Side-chain replacements in a minibinder for an RNA polymerase sigma factor

A glutamine stands out on the helical surface of the target, an RNA polymerase sigma factor: it hydrogen-bonds to the backbone of the binder's opening loop. Beside it lies a patch of leucine and phenylalanine side chains with a charged rim. All structures and binding outcomes here come from computation, and none was measured.

Target sequence: MMETRACMEPKTRSDEEPADDTLAERASVGDREAFAMLVERHYAFIHRVAWKWCRDRSAAEDIAQNVCLRLGFAIRKWRNESAFRTWLYRITINAAHDHARFIAREMRKVEALAVHATALGEDMASYKPSHSDYVWDAVRTLPDKQRDAVLLVYGEELSHADAAAVMGCAESTVSYHLHTARKRLETLLRGSGEEQ

Starting minibinder, 77 residues: MLRGLSPVELQEMIARIADAWAAVKGLSAPERSRELRRLMVEIVREFDPDLDAEDYVSFLLDAGDRRRERRQRRRGR

Here is the predicted structure of the unmutated complex.
């Protein structure tokens, strides 16, 4: 009865874990457990990517939860046309962009209400980045496509081809965004007045 | 924005999304979209009663629609 089934094995996940594509295929046709396993397996990945794009722990948690909701809509459209992780990058990055727009919309509402009151007092969000945050703060100021290309190629160490698949564009478009981003970053980092 | 969830609450939300999705899988495409939206609003409302769940879910869906429409305009000229 007590089979040699793994109950005493030191294994954890890799020996018995279905592949991502297998789980995604099962989830795409309504397998509830495959969907839950897929999300739970990748939650840390989603959160890490969200954090890189927004550089804010609270926002990263919001984006990761948002991705869970989006996957409920999106998994039926997954067609095994790309690696699951590539598709998940795209959903997570889109969620990060949408979150930024949502926050901007909410901030405009707050600013419109507070314009009358803000004339009396002000608070400046003072942020003290660490050493590594200095470069990423500059990357965060880039236009979306340039920022995405930089974070995918240099932050996530994807090839230009894989980054192009995530961004839904040609490899030459990725190279263009990286070139433009490099020039803008050189200007921003020198313009800070710091000599290297 | 949805409030921060504990690990236990997150697992519960994932399970609720999985249930909602399973509940709609037999519906026609237009019915499935409407029912899934309704269920997602219920889930958001349950996990964050203070959030305007209808607005939040609508914001998510409209963003996807606008992105799709912009892509079609660029291609479908």
């Amino acid at each position: 009865m007590m089979e040699t089934r793994a109950c005493m094995e030191p294994k954890t996940r890799s020996d018995e874990e279905p592949a991502d594509d297998t789980l995604a295929e099962r989830a795409s046709v309504g397998d509830r457990e495959a969907f839950a396993m897929l999300v739970e397996r990748h939650y840390a990945f989603i959160h890490r990517v969200a954090w890189k794009w927004c550089r804010d722990r609270s926002a990263a948690e919001d984006i990761a939860q948002n991705v869970c909701l989006r996957l409920g809509f999106a998994i039926r459209k997954w067609r095994n046309e790309s690696a699951f992780r590539t598709w998940l990058y795209r959903i997570t990055i889109n969620a990060a962009h949408d979150h930024a727009r949502f926050i901007a919309r909410e901030m405009r509402k707050v600013e419109a209400l507070a314009v009358h009151a803000t004339a009396l007092g002000e608070d400046m969000a003072s942020y003290k980045p660490s050493h590594s945050d200095y470069v990423w703060d500059a990357v965060r100021t880039l236009p979306d496509k340039q920022r995405d290309a930089v974070l995918l190629v240099y932050g996530e160490e994807l090839s230009h081809a894989d980054a192009a698949a995530v961004m839904g564009c040609a490899e030459s478009t990725v190279s263009y965004h990286l070139h433009t981003a490099r020039k803008r970053l050189e200007t921003l980092l020198r313009g800070s007045g710091e000599e290297q | 924005m949805l409030r921060g969830l504990s690990p236990v609450e997150l697992q519960e939300m994932i399970a609720r999304i999985a249930d909602a999705w399973a509940a709609v899988k037999g519906l026609s495409a237009p019915e499935r979209s409407r029912e899934l939206r309704r269920l997602m609003v219920e889930i958001v409302r349950e996990f964050d009663p203070d959030l305007d769940a209808e607005d939040y879910v609508s914001f998510l869906l409209d963003a996807g629609d606008r992105r799709r429409e912009r892509r079609q305009r660029r291609r479908g000229r």

Each mutant is compared with the parent, the best design up to that point. Replacements are always in the binder.

What happens with L10F and F59D together? L10, in helix 1, rests against target Y43 and C68, while F59, in helix 3, lies against target D98, R101 and F102.

Result: The mutant is inferior by the score, and its placement on the target is uncertain. Phenylalanine may crowd position 10, or aspartate may be repelled by target D98, but the two effects cannot be separated.

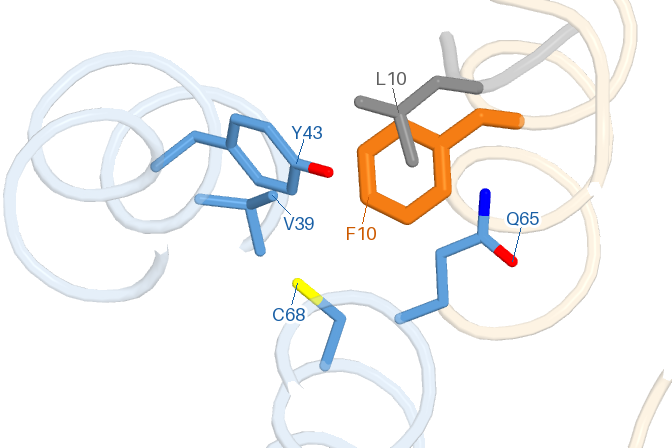
L10F beside target V39, Y43, Q65 and C68, with the old side chain gray, the new one orange and target residues blue. In every panel, a dashed line is a polar contact in that particular model; the description keeps to bonds found in a majority of the models.

Binder Y56, in helix 3, hydrogen-bonds to target N66 and touches target L69. How does Y56I fare?

Result: Predicted affinity is lower, and no reliable bound structure emerges. Isoleucine is shorter and has no hydroxyl, so it probably cannot serve both the polar and the nonpolar partner.

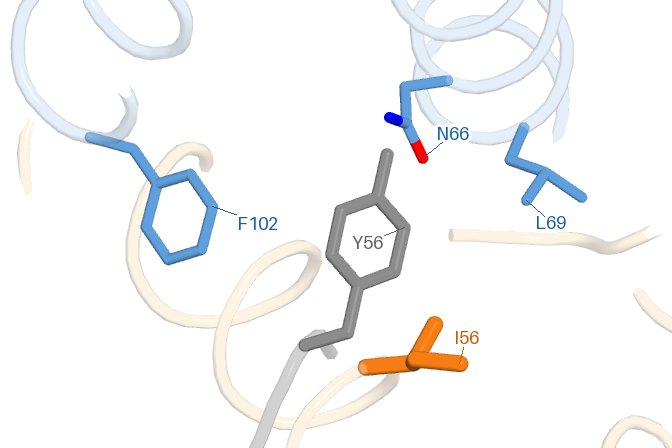
Y56I with target N66, L69 and F102.

Binder M13, in helix 1, only grazes target Q65 and C68. What follows when M13V accompanies F59D, which removes the ring next to target F102?

Result: This mutant is expected to be a weaker binder, with contacts too uncertain to describe. Both mutants containing F59D fall behind, which casts suspicion on the aspartate without isolating it.

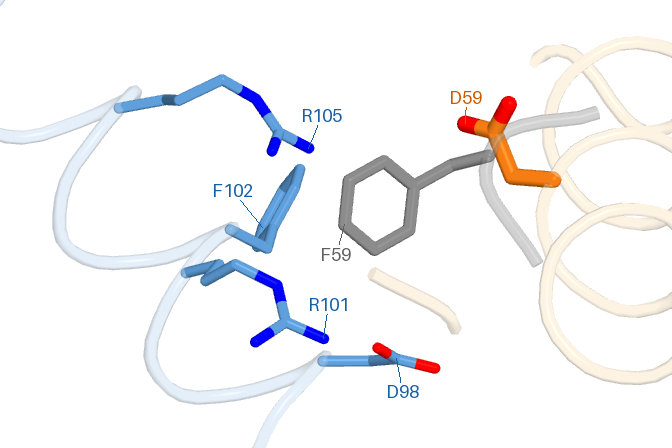
F59D with target D98, R101, F102 and R105.

The binder's R32, in helix 2, sits near another positive charge, target R76. What does R32S do?

Result: It is predicted to destabilize the complex, and the binding geometry is unresolved. Removing a repulsion does not explain this; perhaps serine supports the helix less well.

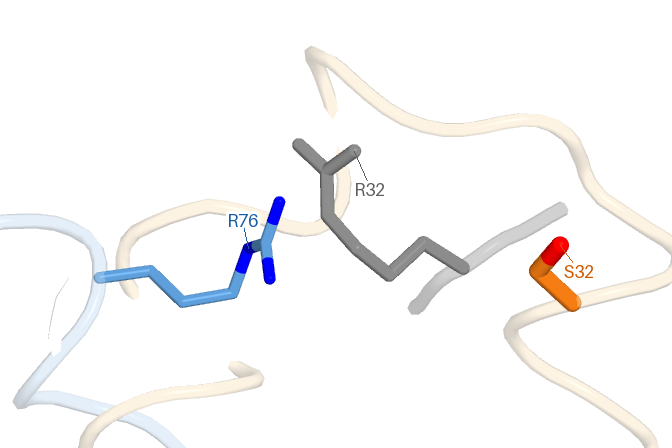
R32S near target R76, with the mutant laid onto the parent's pose.

How does F59M compare, putting a flexible nonpolar chain where the ring meets target D98, R101 and F102?

Result: Predicted affinity is about the same, and the parent stays. M59 retains only the contact with target F102, suggesting that nonpolar contact there matters more than aromaticity.

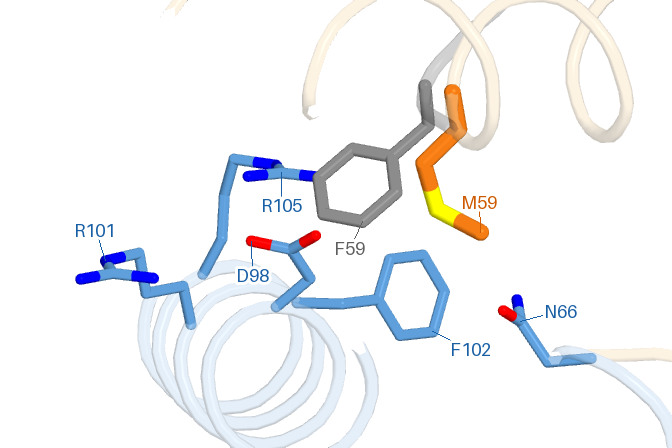
F59M among target N66, D98, R101, F102 and R105.

Binder V44, in helix 2, leans on target L69. What comes of lengthening it with V44L?

Result: The mutant is level with the parent by the score and is not kept. L44 only brushes target L69, while binder K25 gains a hydrogen bond to the backbone of target V29. Either aliphatic side chain seems acceptable.

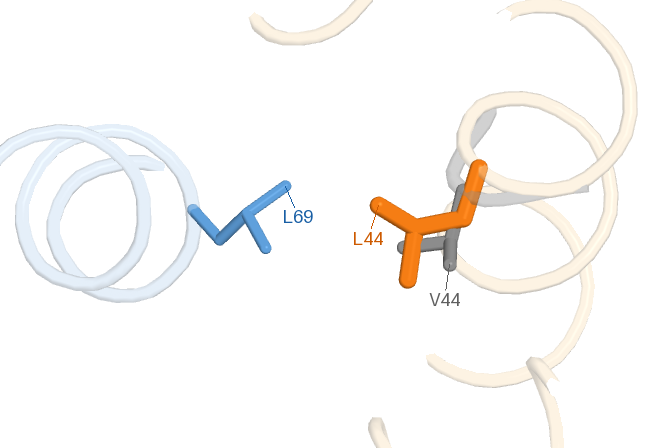
V44L beside target L69.

Binder D19, in helix 1, forms a salt bridge with the target's R32, and binder F59 covers target F102 and its neighbors. What if both become amides, through D19Q and F59N?

Result: A weaker binder is expected, with no dependable model of the complex. Losing the charge pair, the nonpolar ring or both could be responsible.

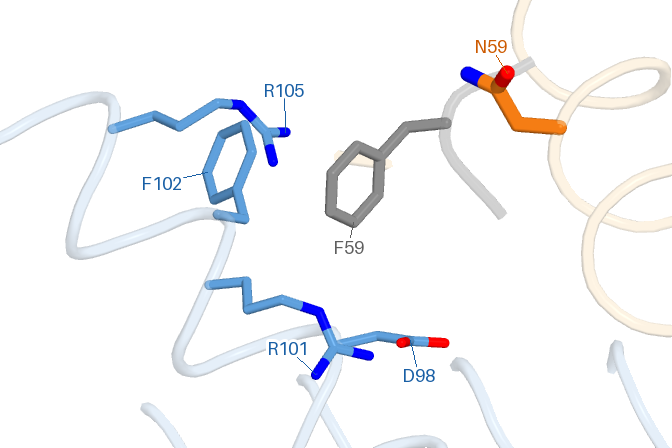
F59N with target D98, R101, F102 and R105.

Binder L5, in the opening loop, touches target Q65 and hydrogen-bonds to it through the backbone. What is the effect of L5Y with Y56F, which deletes the hydroxyl facing target N66?

Result: Predicted affinity is lower, and the arrangement of the chains is uncertain. Both replacements tried at position 56 lack the hydroxyl, consistent with a useful hydrogen bond, though the bulky Y5 could also be at fault.

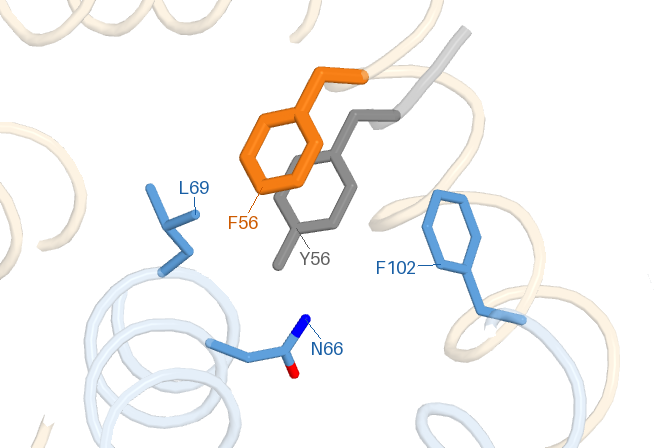
Y56F laid onto the parent's pose, with target N66, L69 and F102.

Binder Q11, in helix 1, makes glancing contact with target E40. Where does Q11F rank?

Result: It is inferior by the score and cannot be placed reliably. So slight a contact explains little, although a rigid ring may fit poorly beside the acidic rim.

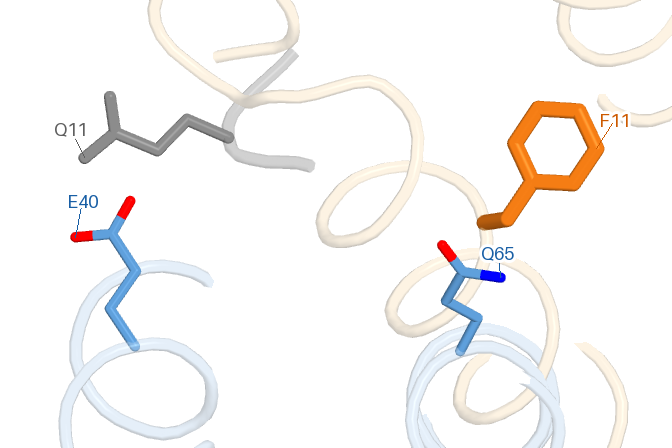
Q11F laid onto the parent's pose, with target E40 and Q65.

Binder G4, in the opening loop, skims target Q65, and binder I14, in helix 1, presses on target A36 and V39. What do G4R and I14A do together?

Result: Predicted affinity is far higher, and this mutant becomes the parent. R4 forms salt bridges with target E61 and D62, while A14 settles against target F35 and L69. Binder L10 adds contact with target Q65, and binder Q11 meets target V39 and hydrogen-bonds to the backbone of target A36. The salt bridge from binder D55 to target R105 is lost. The smaller side chain plausibly lets helix 1 seat more closely while arginine complements the acidic rim, but this pair alone cannot divide the credit.

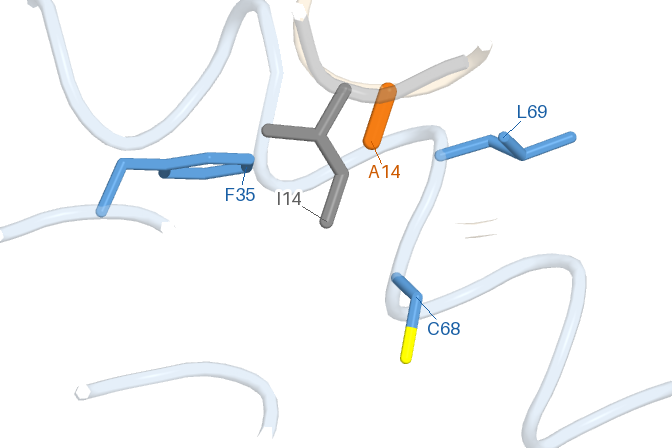
I14A with target F35, C68 and L69, the old binder laid onto the new pose.

In this parent, W21 of helix 1 lies against target F73 and K77. What does trimming it with W21A bring?

Result: The replacement is predicted to stabilize the complex and is carried forward with G4R and I14A. A21 contacts target F73 and R76. A methyl group apparently suffices here, and the large indole may have held the helix away from the target.

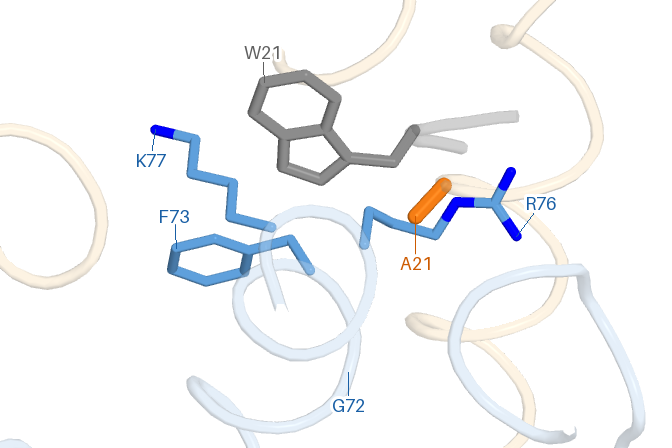
W21A with target G72, F73, R76 and K77.

Binder R4 now pairs with target E61, and binder A63, in the loop after helix 3, touches target D98. How does the combination of R4G and A63E perform?

Result: Predicted affinity is essentially unchanged, so the parent stands. G4 loses the salt bridge and scarcely reaches target Q65, and E63 finds no lasting partner. Binder F59 gains contact with target H99 and a backbone hydrogen bond to target R70, while binder D62 approaches the like-charged target D98. The arginine looks dispensable, pointing to I14A for the earlier gain, unless A63E compensates.

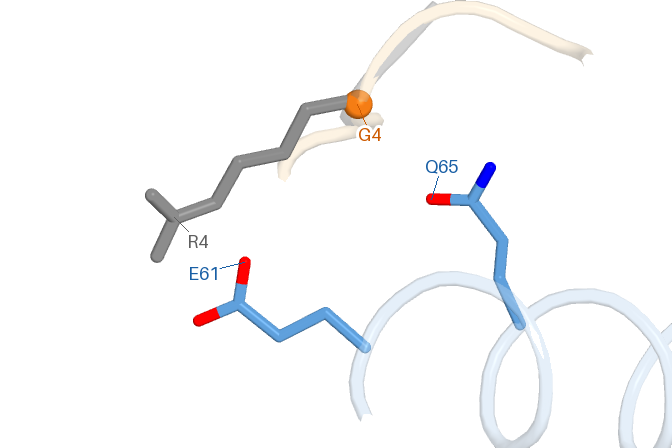
R4G beside target E61 and Q65.

Binder R68, in helix 4, lies close to the similarly charged target R101. What does R68I change?

Result: The mutant is comparable by the score and is set aside. I68 has no persistent target contact, and binder L2 picks up target Q65. The repulsion probably costs little, perhaps because water screens it.

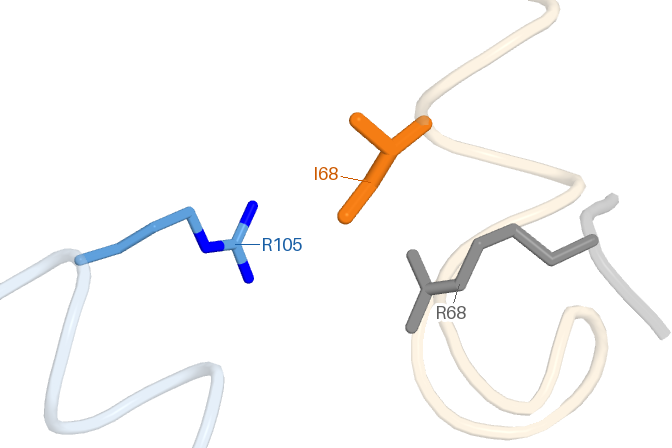
R68I near target R105, the old binder laid onto the new pose.

What about L5M with R68A, changing the leucine against target Q65 and the arginine near target R101?

Result: Binding is expected to be about as strong, and neither replacement is retained. M5 preserves the contact and backbone hydrogen bond with target Q65, while A68 engages nothing steadily. Binder F59 and L60 gain contacts with target H99 and L69, respectively. A bond made through the backbone may explain why a similar side chain serves at position 5.

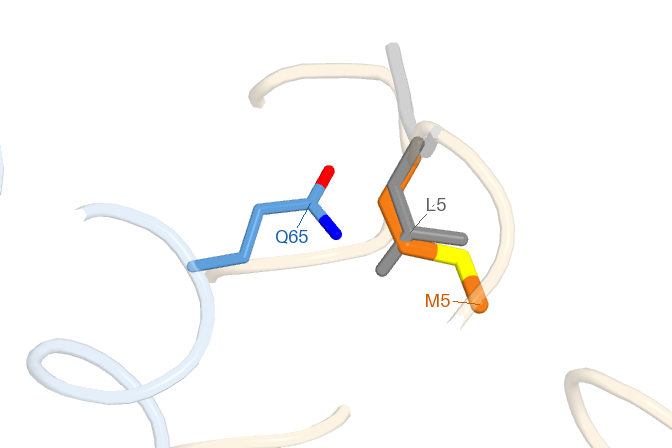
L5M beside target Q65.

Binder E69, in helix 4, has no regular partner on the target. What follows from E69D?

Result: Predicted affinity hardly moves, leaving the parent in place. D69 is equally unengaged, so shortening this acid presumably leaves the interface much as it was, although binder L2 gains contact with target Q65.

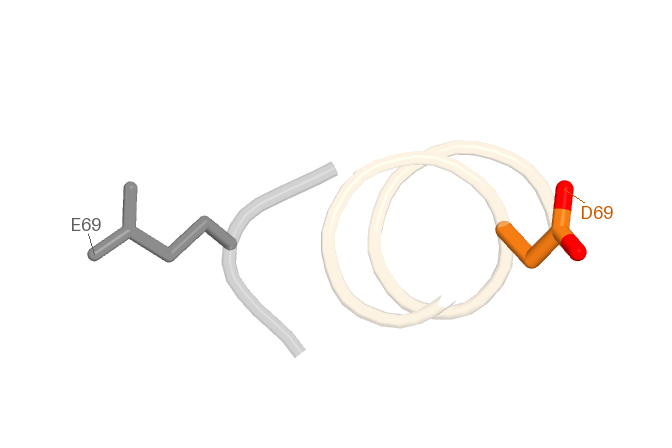
E69D, the old binder laid onto the new pose, with no target residue near enough to draw.

Binder G64, at the start of helix 4, lightly touches target D98. What does adding a methyl group with G64A do?

Result: The two designs are about equal by the score, and the parent is kept. A64 grazes target F73, and binder F59 gains contact with target H99. These contacts seem too marginal to matter.

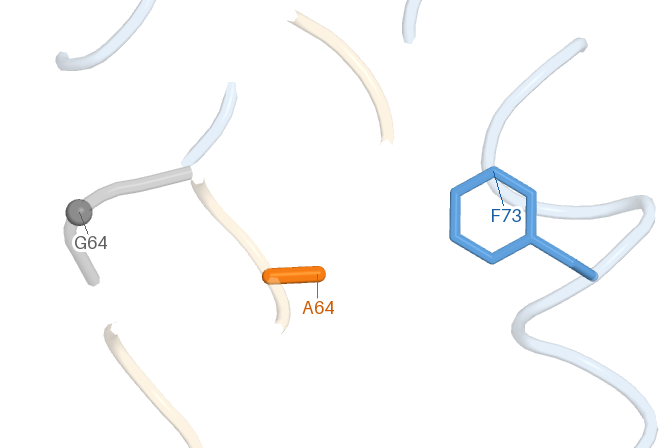
G64A near target F73, the old binder laid onto the new pose.

The best design overall carries G4R, I14A and W21A. It is far superior to the start by the score, and its interface is modelled with confidence.

Final sequence: MLRRLSPVELQEMAARIADAAAAVKGLSAPERSRELRRLMVEIVREFDPDLDAEDYVSFLLDAGDRRRERRQRRRGR

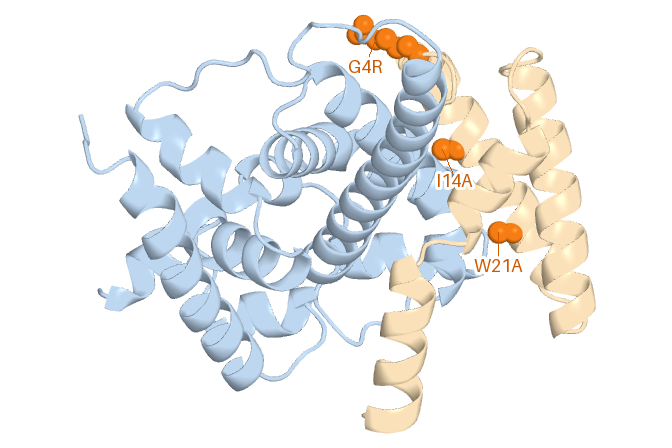
The whole final complex, with the target pale blue, the binder pale orange and side chains that differ from the start as orange spheres.

For this target, the predictions favor a helix 1 with small side chains at positions 14 and 21, facing target F35, L69 and F73, and with aliphatic L10 and I17 filling in alongside. Polar anchors surround this core: the binder's backbone at positions 3 and 5 bonds to target Q65, binder Q11 to the backbone of target A36, binder D19 to target R32, and binder Y56 to target N66. Position 59 suits phenylalanine or methionine against target F102. Arginine at position 4 matches target E61 but appears optional, and the helix 4 positions tried tolerate change.

The predictions disfavor bulk at position 21 and probably 14, phenylalanine at 11, isoleucine at 56 and serine in place of the binder's R32. On the less certain evidence of paired replacements, they also argue against aspartate or asparagine at 59 and against removing the hydroxyl of Y56.